Reading the interface of a minibinder against an Asp23/Gls24 protein

The starting design is a 79-residue minibinder: PTLEEIFARAAEIKEEAESDEEMIERAQEFLGPDNVRFSFSQVDGGYFFYAFYKPPGVEGFDPAEADPELVLIVYELSN

Its target is an Asp23/Gls24 family envelope stress response protein from Chloroflexota: MRMPKASAIQPQHGSHPLGKIEVLPNAIHSIAVEAALACYGVLGIASPHLRNGQAVILTPEQRNQGVRIQIHNEQLTIDVYVALEYGLRISEIAHNIMSAIKFSVEKMLGTPVTQVNVNVQGLIHGPGLTEKK

Backbone model:
């Protein structure tokens, strides 16, 4: 038995896709990405890895790389990596992201999501306050 | 800076910051953006904020496997 990981909802037996399995994993990542991007204050899905200390906003083709799904003891954990707009209320933005992801993924799967983590890779300042000489 | 100095300064930042944004900015300024990570977690009706120290030379970051002894700041938020 291979170690269970984020793709355990995605039946994994080491073979490349057998249809149903492929569709399900891509759909979960895409639902989480879409839910996060729909929230106010989210500038993008970010890489789990910073570049020179800065958040790297992923292209549309790479966005699934900013979502990690893990299953351990039938407990589903979802991590999303984001860049947020600098401002007040990032805790409310994060709360809205977590609620949106949990709702959308639970609706698709029909089972509870145990934990959602919003990992803030960076805050992007507005243009009016970055003028320095 | 030593680990002891890092925890002491993080505690000061937590007490002095007037917002989550200020706390994040000051922690990143002190440690460098590559040496601290921030996460909001919702689990079983609880809602938490974490700031984690990421020591230099450690590759990657997975909040689910973060060392609890490297948690610089943690607090529970209202639902």
């Amino acid at each position: 038995m291979r170690m269970p990981k984020a793709s355990a909802i995605q039946p994994q037996h080491g073979s490349h896709p057998l249809g149903k399995i492929e569709v399900l994993p891509n759909a979960i990542h895409s639902i989480a990405v879409e839910a996060a991007l729909a929230c106010y204050g989210v500038l993008g899905i970010a890489s789990p890895h910073l570049r020179n200390g800065q958040a790297v906003i992923l292209t549309p083709e790479q966005r699934n790389q900013g979502v990690r799904i893990q299953i351990h003891n039938e407990q589903l954990t979802i991590d999303v990596y984001v860049a947020l707009e600098y401002g007040l209320r990032i805790s409310e933005i994060a709360h809205n992201i977590m609620s949106a992801i949990k709702f959308s993924v639970e609706k698709m799967l029909g089972t509870p999501v145990t934990q959602v983590n919003v990992n803030v890779q960076g805050l992007i300042h507005g243009p009016g306050l970055t003028e320095k000489k | 800076p030593t680990l002891e100095e890092i925890f002491a300064r993080a505690a000061e930042i937590k007490e002095e910051a007037e917002s989550d944004e200020e706390m994040i900015e000051r922690a990143q300024e002190f440690l460098g953006p590559d040496n601290v990570r921030f996460s909001f977690s919702q689990v079983d009706g609880g809602y938490f904020f974490y700031a984690f120290y990421k020591p230099p030379g450690v590759e990657g970051f997975d909040p689910a496997e973060a060392d609890p002894e490297l948690v610089l700041i943690v607090y529970e938020l209202s639902n």

Every structure and binding outcome here is computed rather than measured.

The binder's first strand pairs with a target strand, its F38, F40 and Q42 forming backbone hydrogen bonds with target V120, V118 and V116. Its second helix rests against target I90 and its neighbours. Each round tests a substitution in the binder against the baseline, the best design so far.

Q: Binder loop residue D34 grazes target L50, N52 and G53. Does D34V reduce binding?

A: Yes, predicted binding falls sharply. No reliable pose emerges, and such light contacts do not explain so large a loss.

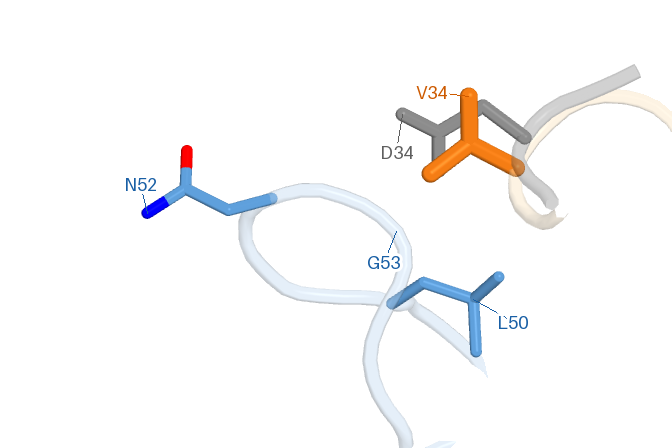
D34V laid onto the earlier pose, with the old side chain gray, the new one orange, and target L50, N52 and G53 blue. In every panel, a dashed line is a polar contact in that particular model; the discussion ignores those that don't recur across predictions.

Q: E25, in the binder's second helix, rests against target Y86. Would E25D tighten or loosen the grip?

A: Neither, the prediction suggests, so E25 stays. The shorter aspartate still meets Y86 and adds a hydrogen bond to it, so either acid seems to serve.

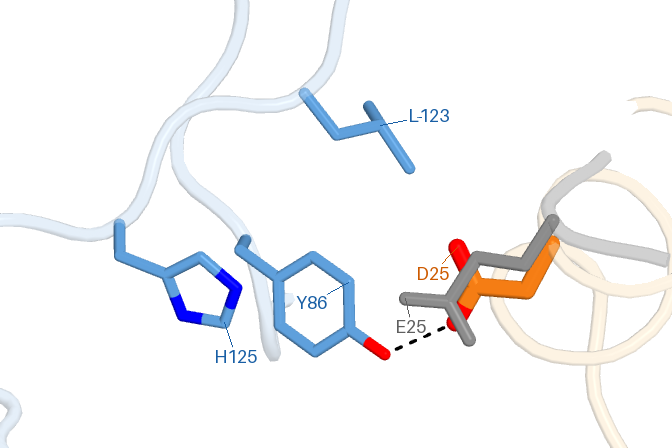
E25D with target Y86, L123 and H125.

Q: F38, in the binder's first strand, pairs its backbone with target V120. Is F38K affinity-enhancing, affinity-reducing or neutral?

A: Strongly affinity-reducing, as computed, with no dependable pose. Lysine offers the same backbone groups, so the aromatic side chain may be what holds the strand in position.

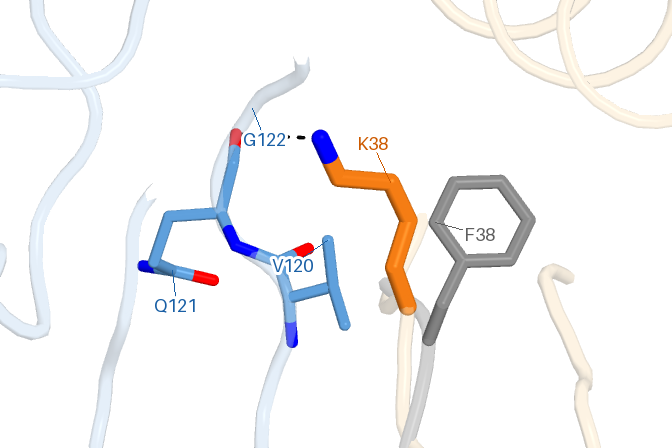
F38K with target V120, Q121 and G122.

Q: I24, in the binder's second helix, nestles against target I90 and L123. Could I24H weaken the interaction?

A: Yes, it is predicted to weaken it greatly. The binder can no longer be placed with confidence, perhaps because a polar ring suits these hydrophobic partners poorly.

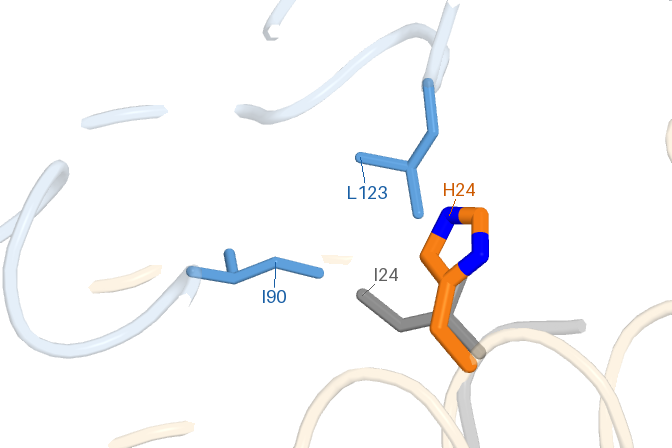
I24H with target I90 and L123.

Q: I24Y sets a larger ring against the same two target residues. Is it expected to keep, gain or lose binding?

A: It is expected to lose a great deal. Tyrosine still touches target I90 and L123, which suggests that contact is not enough and that side-chain shape matters.

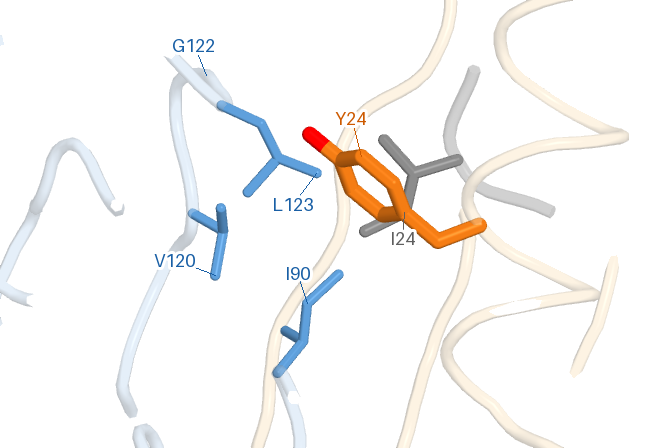
I24Y with target I90, V120, G122 and L123.

Q: S41, in the binder's first strand, hydrogen-bonds to target N117. Does S41L reduce binding?

A: Yes, severely in the prediction, which settles on no clear pose. Leucine's side chain cannot make that bond, and its bulk may crowd the paired strands.

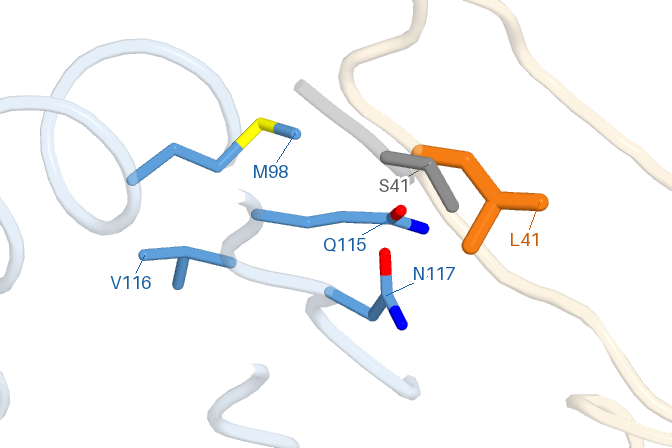
S41L with target M98, Q115, V116 and N117.

Q: Binder loop residue G60 only brushes target H49. Would G60D tighten or loosen the grip?

A: Tighten it, as modelled, and G60D joins the baseline. Aspartate lies against target H49 and hydrogen-bonds to it and to the backbone of target L50, plausibly anchoring the loop where glycine had no side chain to offer.

The pose also shifts. Binder E21 gains a hydrogen bond to target S91, binder R37 gains one to the backbone of target G53, and binder K54 meets target L50. Binder D20 lets go of target I90 and S91, and binder E25 leaves target Y86.

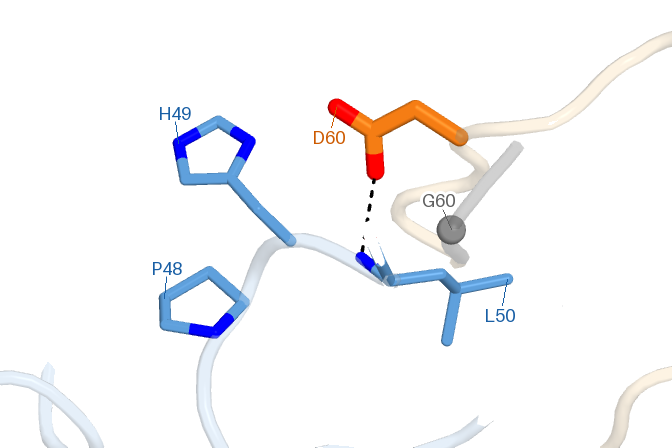
G60D with target P48, H49 and L50, the old binder laid onto the new pose.

Q: Binder loop residue P63 sits against target N119. Would you classify P63D as affinity-enhancing, affinity-reducing or neutral?

A: Affinity-reducing, by a wide predicted margin. Aspartate finds no lasting partner and the pose moves. Binder D20 regains target S91, but binder E21 and R37 lose their new hydrogen bonds. Proline's rigidity may be shaping the loop.

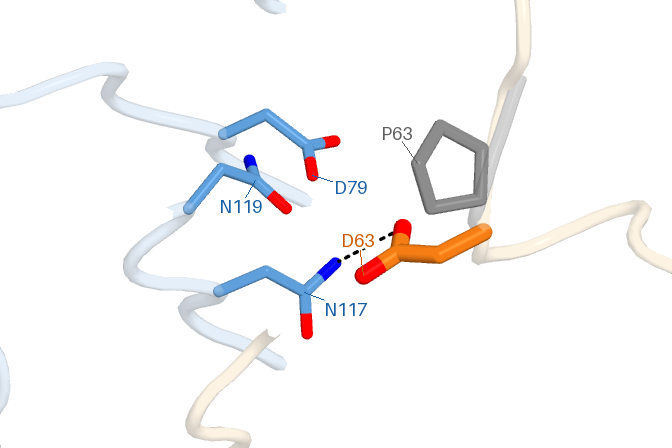
P63D with target D79, N117 and N119, the old binder laid onto the new pose.

Q: V43, in the binder's first strand, leans on target Q115. Could V43Q weaken the interaction?

A: Unlikely; predicted binding stays similar, and V43 remains. Glutamine keeps the contact, so the site seems tolerant. New hydrogen bonds from binder S41 and D20 to target Q115 and S91, respectively, bring no clear benefit.

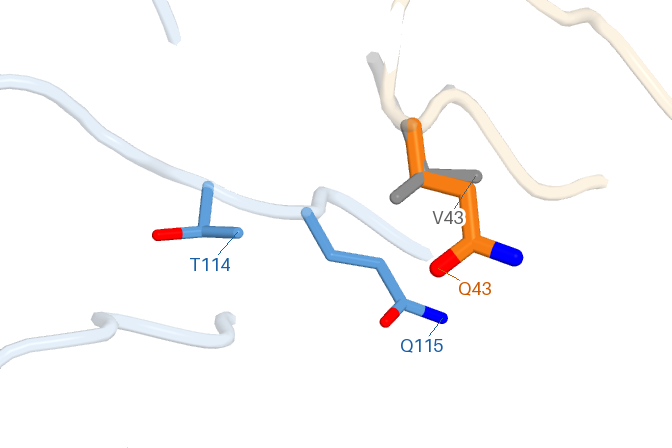
V43Q with target T114 and Q115.

Q: P63Q swaps the loop proline beside target N119 for an uncharged amide. Should we expect it to keep, gain or lose binding?

A: A heavy loss is expected. Glutamine holds no stable contact and the pose shifts. Binder E21 and R37 lose the same bonds as with P63D, and binder I24 leaves target I90, though binder E21 and E25 gain contacts with target I90 and Y86. Since charged and neutral replacements both suffer, losing proline is the likelier cause.

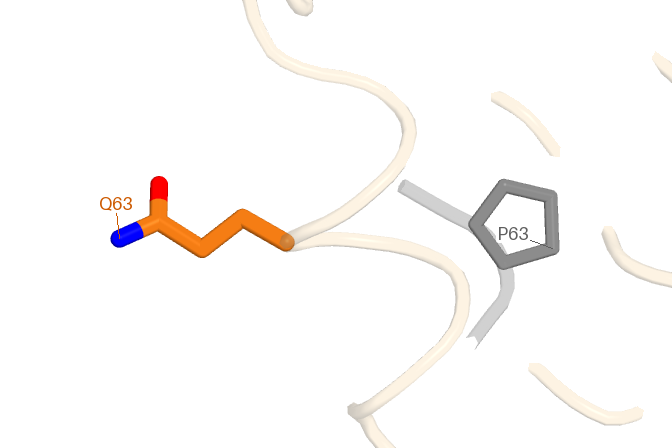
P63Q, with the old binder laid onto the new pose.

Q: L77, in a loop near the binder's end, scarcely reaches target S91. Does L77Y reduce binding?

A: No, it increases predicted binding, and L77Y is carried forward. Tyrosine settles against H95 on a target helix, and binder D20 recovers its hydrogen bond to target S91. The longer aromatic side chain probably covers surface that leucine could not reach.

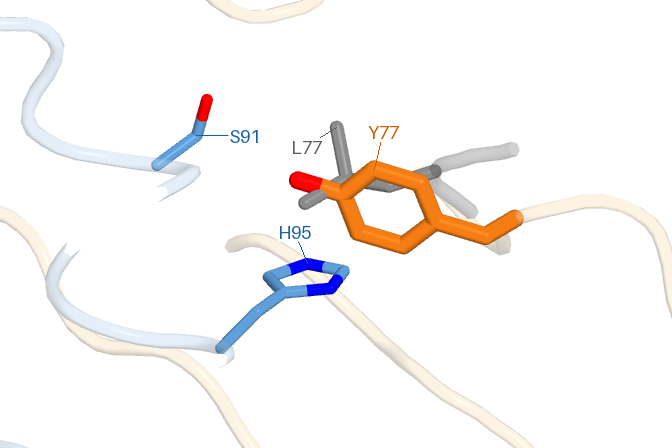
L77Y with target S91 and H95.

Q: In this baseline, binder helix residue I24 touches target I90. Would I24L tighten or loosen the grip?

A: Loosen it, by the prediction. Leucine makes no persistent contact. Binder F38 now rests against target V120 but loses their backbone bond, while binder R37 trades a bond to target G53 for one to target Q121. Leucine is similarly hydrophobic, so all three replacements point to isoleucine's particular shape.

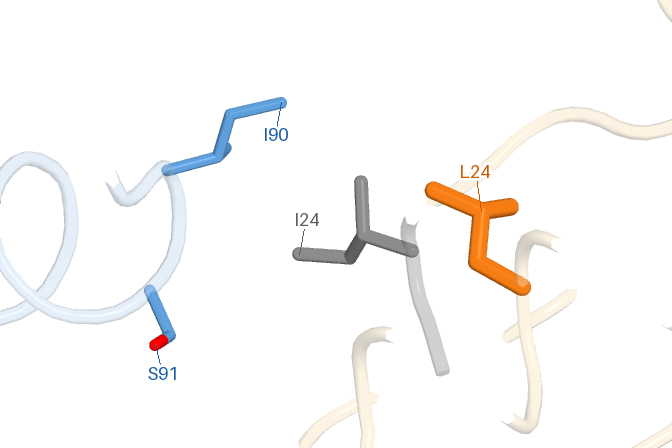
I24L with target I90 and S91.

Q: S39, in the binder's first strand, lies against target N119. Is S39E best classed as affinity-enhancing, affinity-reducing or neutral?

A: Affinity-reducing, as computed. Glutamate contacts target N117 and N119 but comes close to target D79, and repulsion between the two negative charges probably outweighs the added contact.

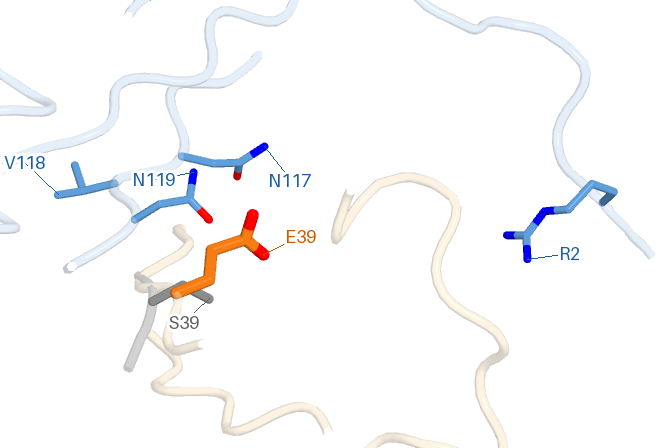
S39E with target R2, N117, V118 and N119.

Q: Q28, in the binder's second helix, just skims target L123. Could Q28L weaken the interaction?

A: Unlikely; it is predicted to strengthen it, and Q28L enters the baseline. Leucine fits against target L123, apparently a better match for that nonpolar side chain than a polar amide.

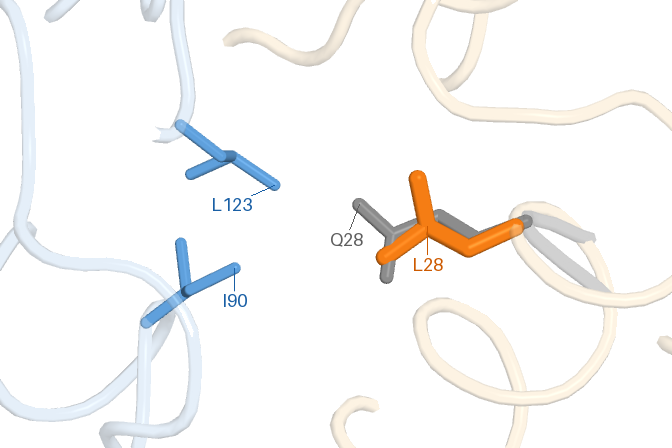
Q28L with target I90 and L123.

Q: Binder loop residue A64 has only faint contact with target D79, Y81 and N119. Is A64S expected to keep, gain or lose binding?

A: It is expected to keep it, so A64 stays. Serine hydrogen-bonds to target Y81, but that may only repay the cost of taking its hydroxyl out of water.

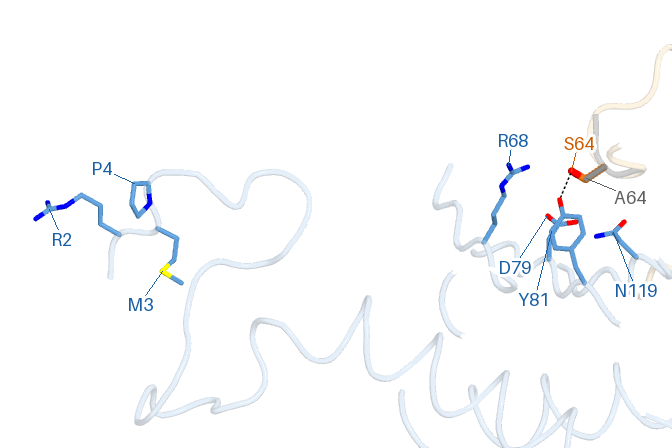
A64S with nearby target residues, including R68, D79, Y81 and N119.

Q: Binder loop residue E59 shares a backbone hydrogen bond with target G53. Does E59D reduce binding?

A: No, predicted binding holds, and the baseline is unchanged. The bond survives, presumably because it depends little on side-chain length.

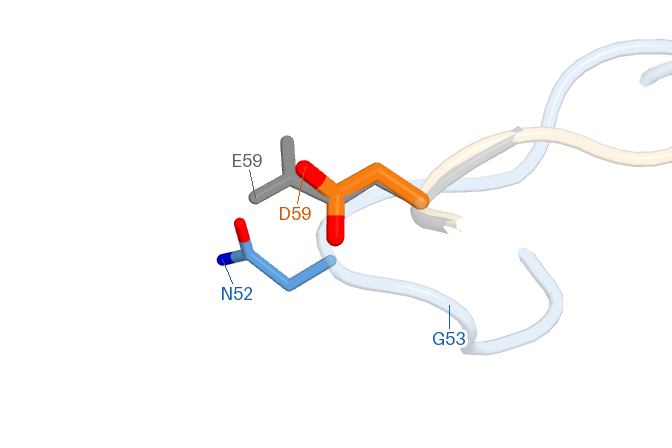
E59D with target N52 and G53.

Q: Y50, in the binder's second strand, has no regular contact with the target. Would Y50F tighten or loosen the grip?

A: Neither, as modelled, and Y50 stays. Phenylalanine has no regular contact either, so the hydroxyl appears dispensable.

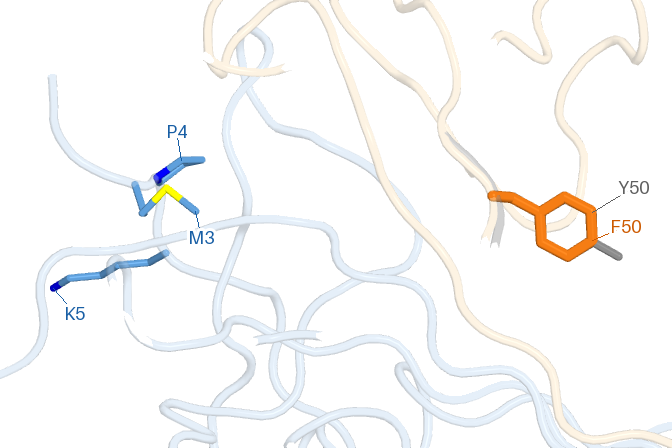
Y50F with target M3, P4 and K5.

The best design carries G60D, L77Y and Q28L, and is predicted to bind far better than the start, with a confidently modelled interface: PTLEEIFARAAEIKEEAESDEEMIERALEFLGPDNVRFSFSQVDGGYFFYAFYKPPGVEDFDPAEADPELVLIVYEYSN

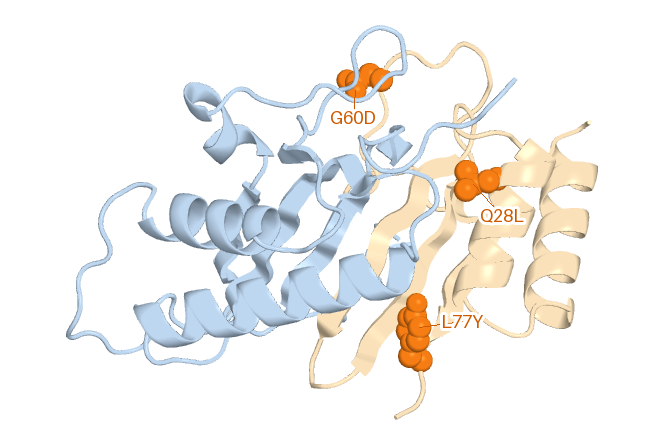
The final complex, with the target pale blue, the binder pale orange, and side chains that differ from the start as orange spheres.

The predictions favor a binder strand paired with target V116, V118 and V120, with binder F40, never varied here, lying against the target helix at I90, A94 and M98. Along that binder strand they favor phenylalanine at 38 and small polar serines at 39 and 41. On the binder helix, they favor isoleucine at 24 and leucine at 28 to meet the target's hydrophobic I90 and L123. In the binder loops, they favor aspartate at 60 for target H49 and L50, proline at 63 against target N119, tyrosine at 77 for target H95, and aspartate at 34, which hydrogen-bonds to target Q54 in the final complex.

They disfavor a ring or even leucine at binder position 24, valine at 34, lysine at 38, leucine at 41, an acid at 39 near target D79, and replacing the binder's proline at 63. Binder positions 25, 43, 50, 59 and 64 accept the substitutions tried with little predicted change, even where a hydrogen bond is added.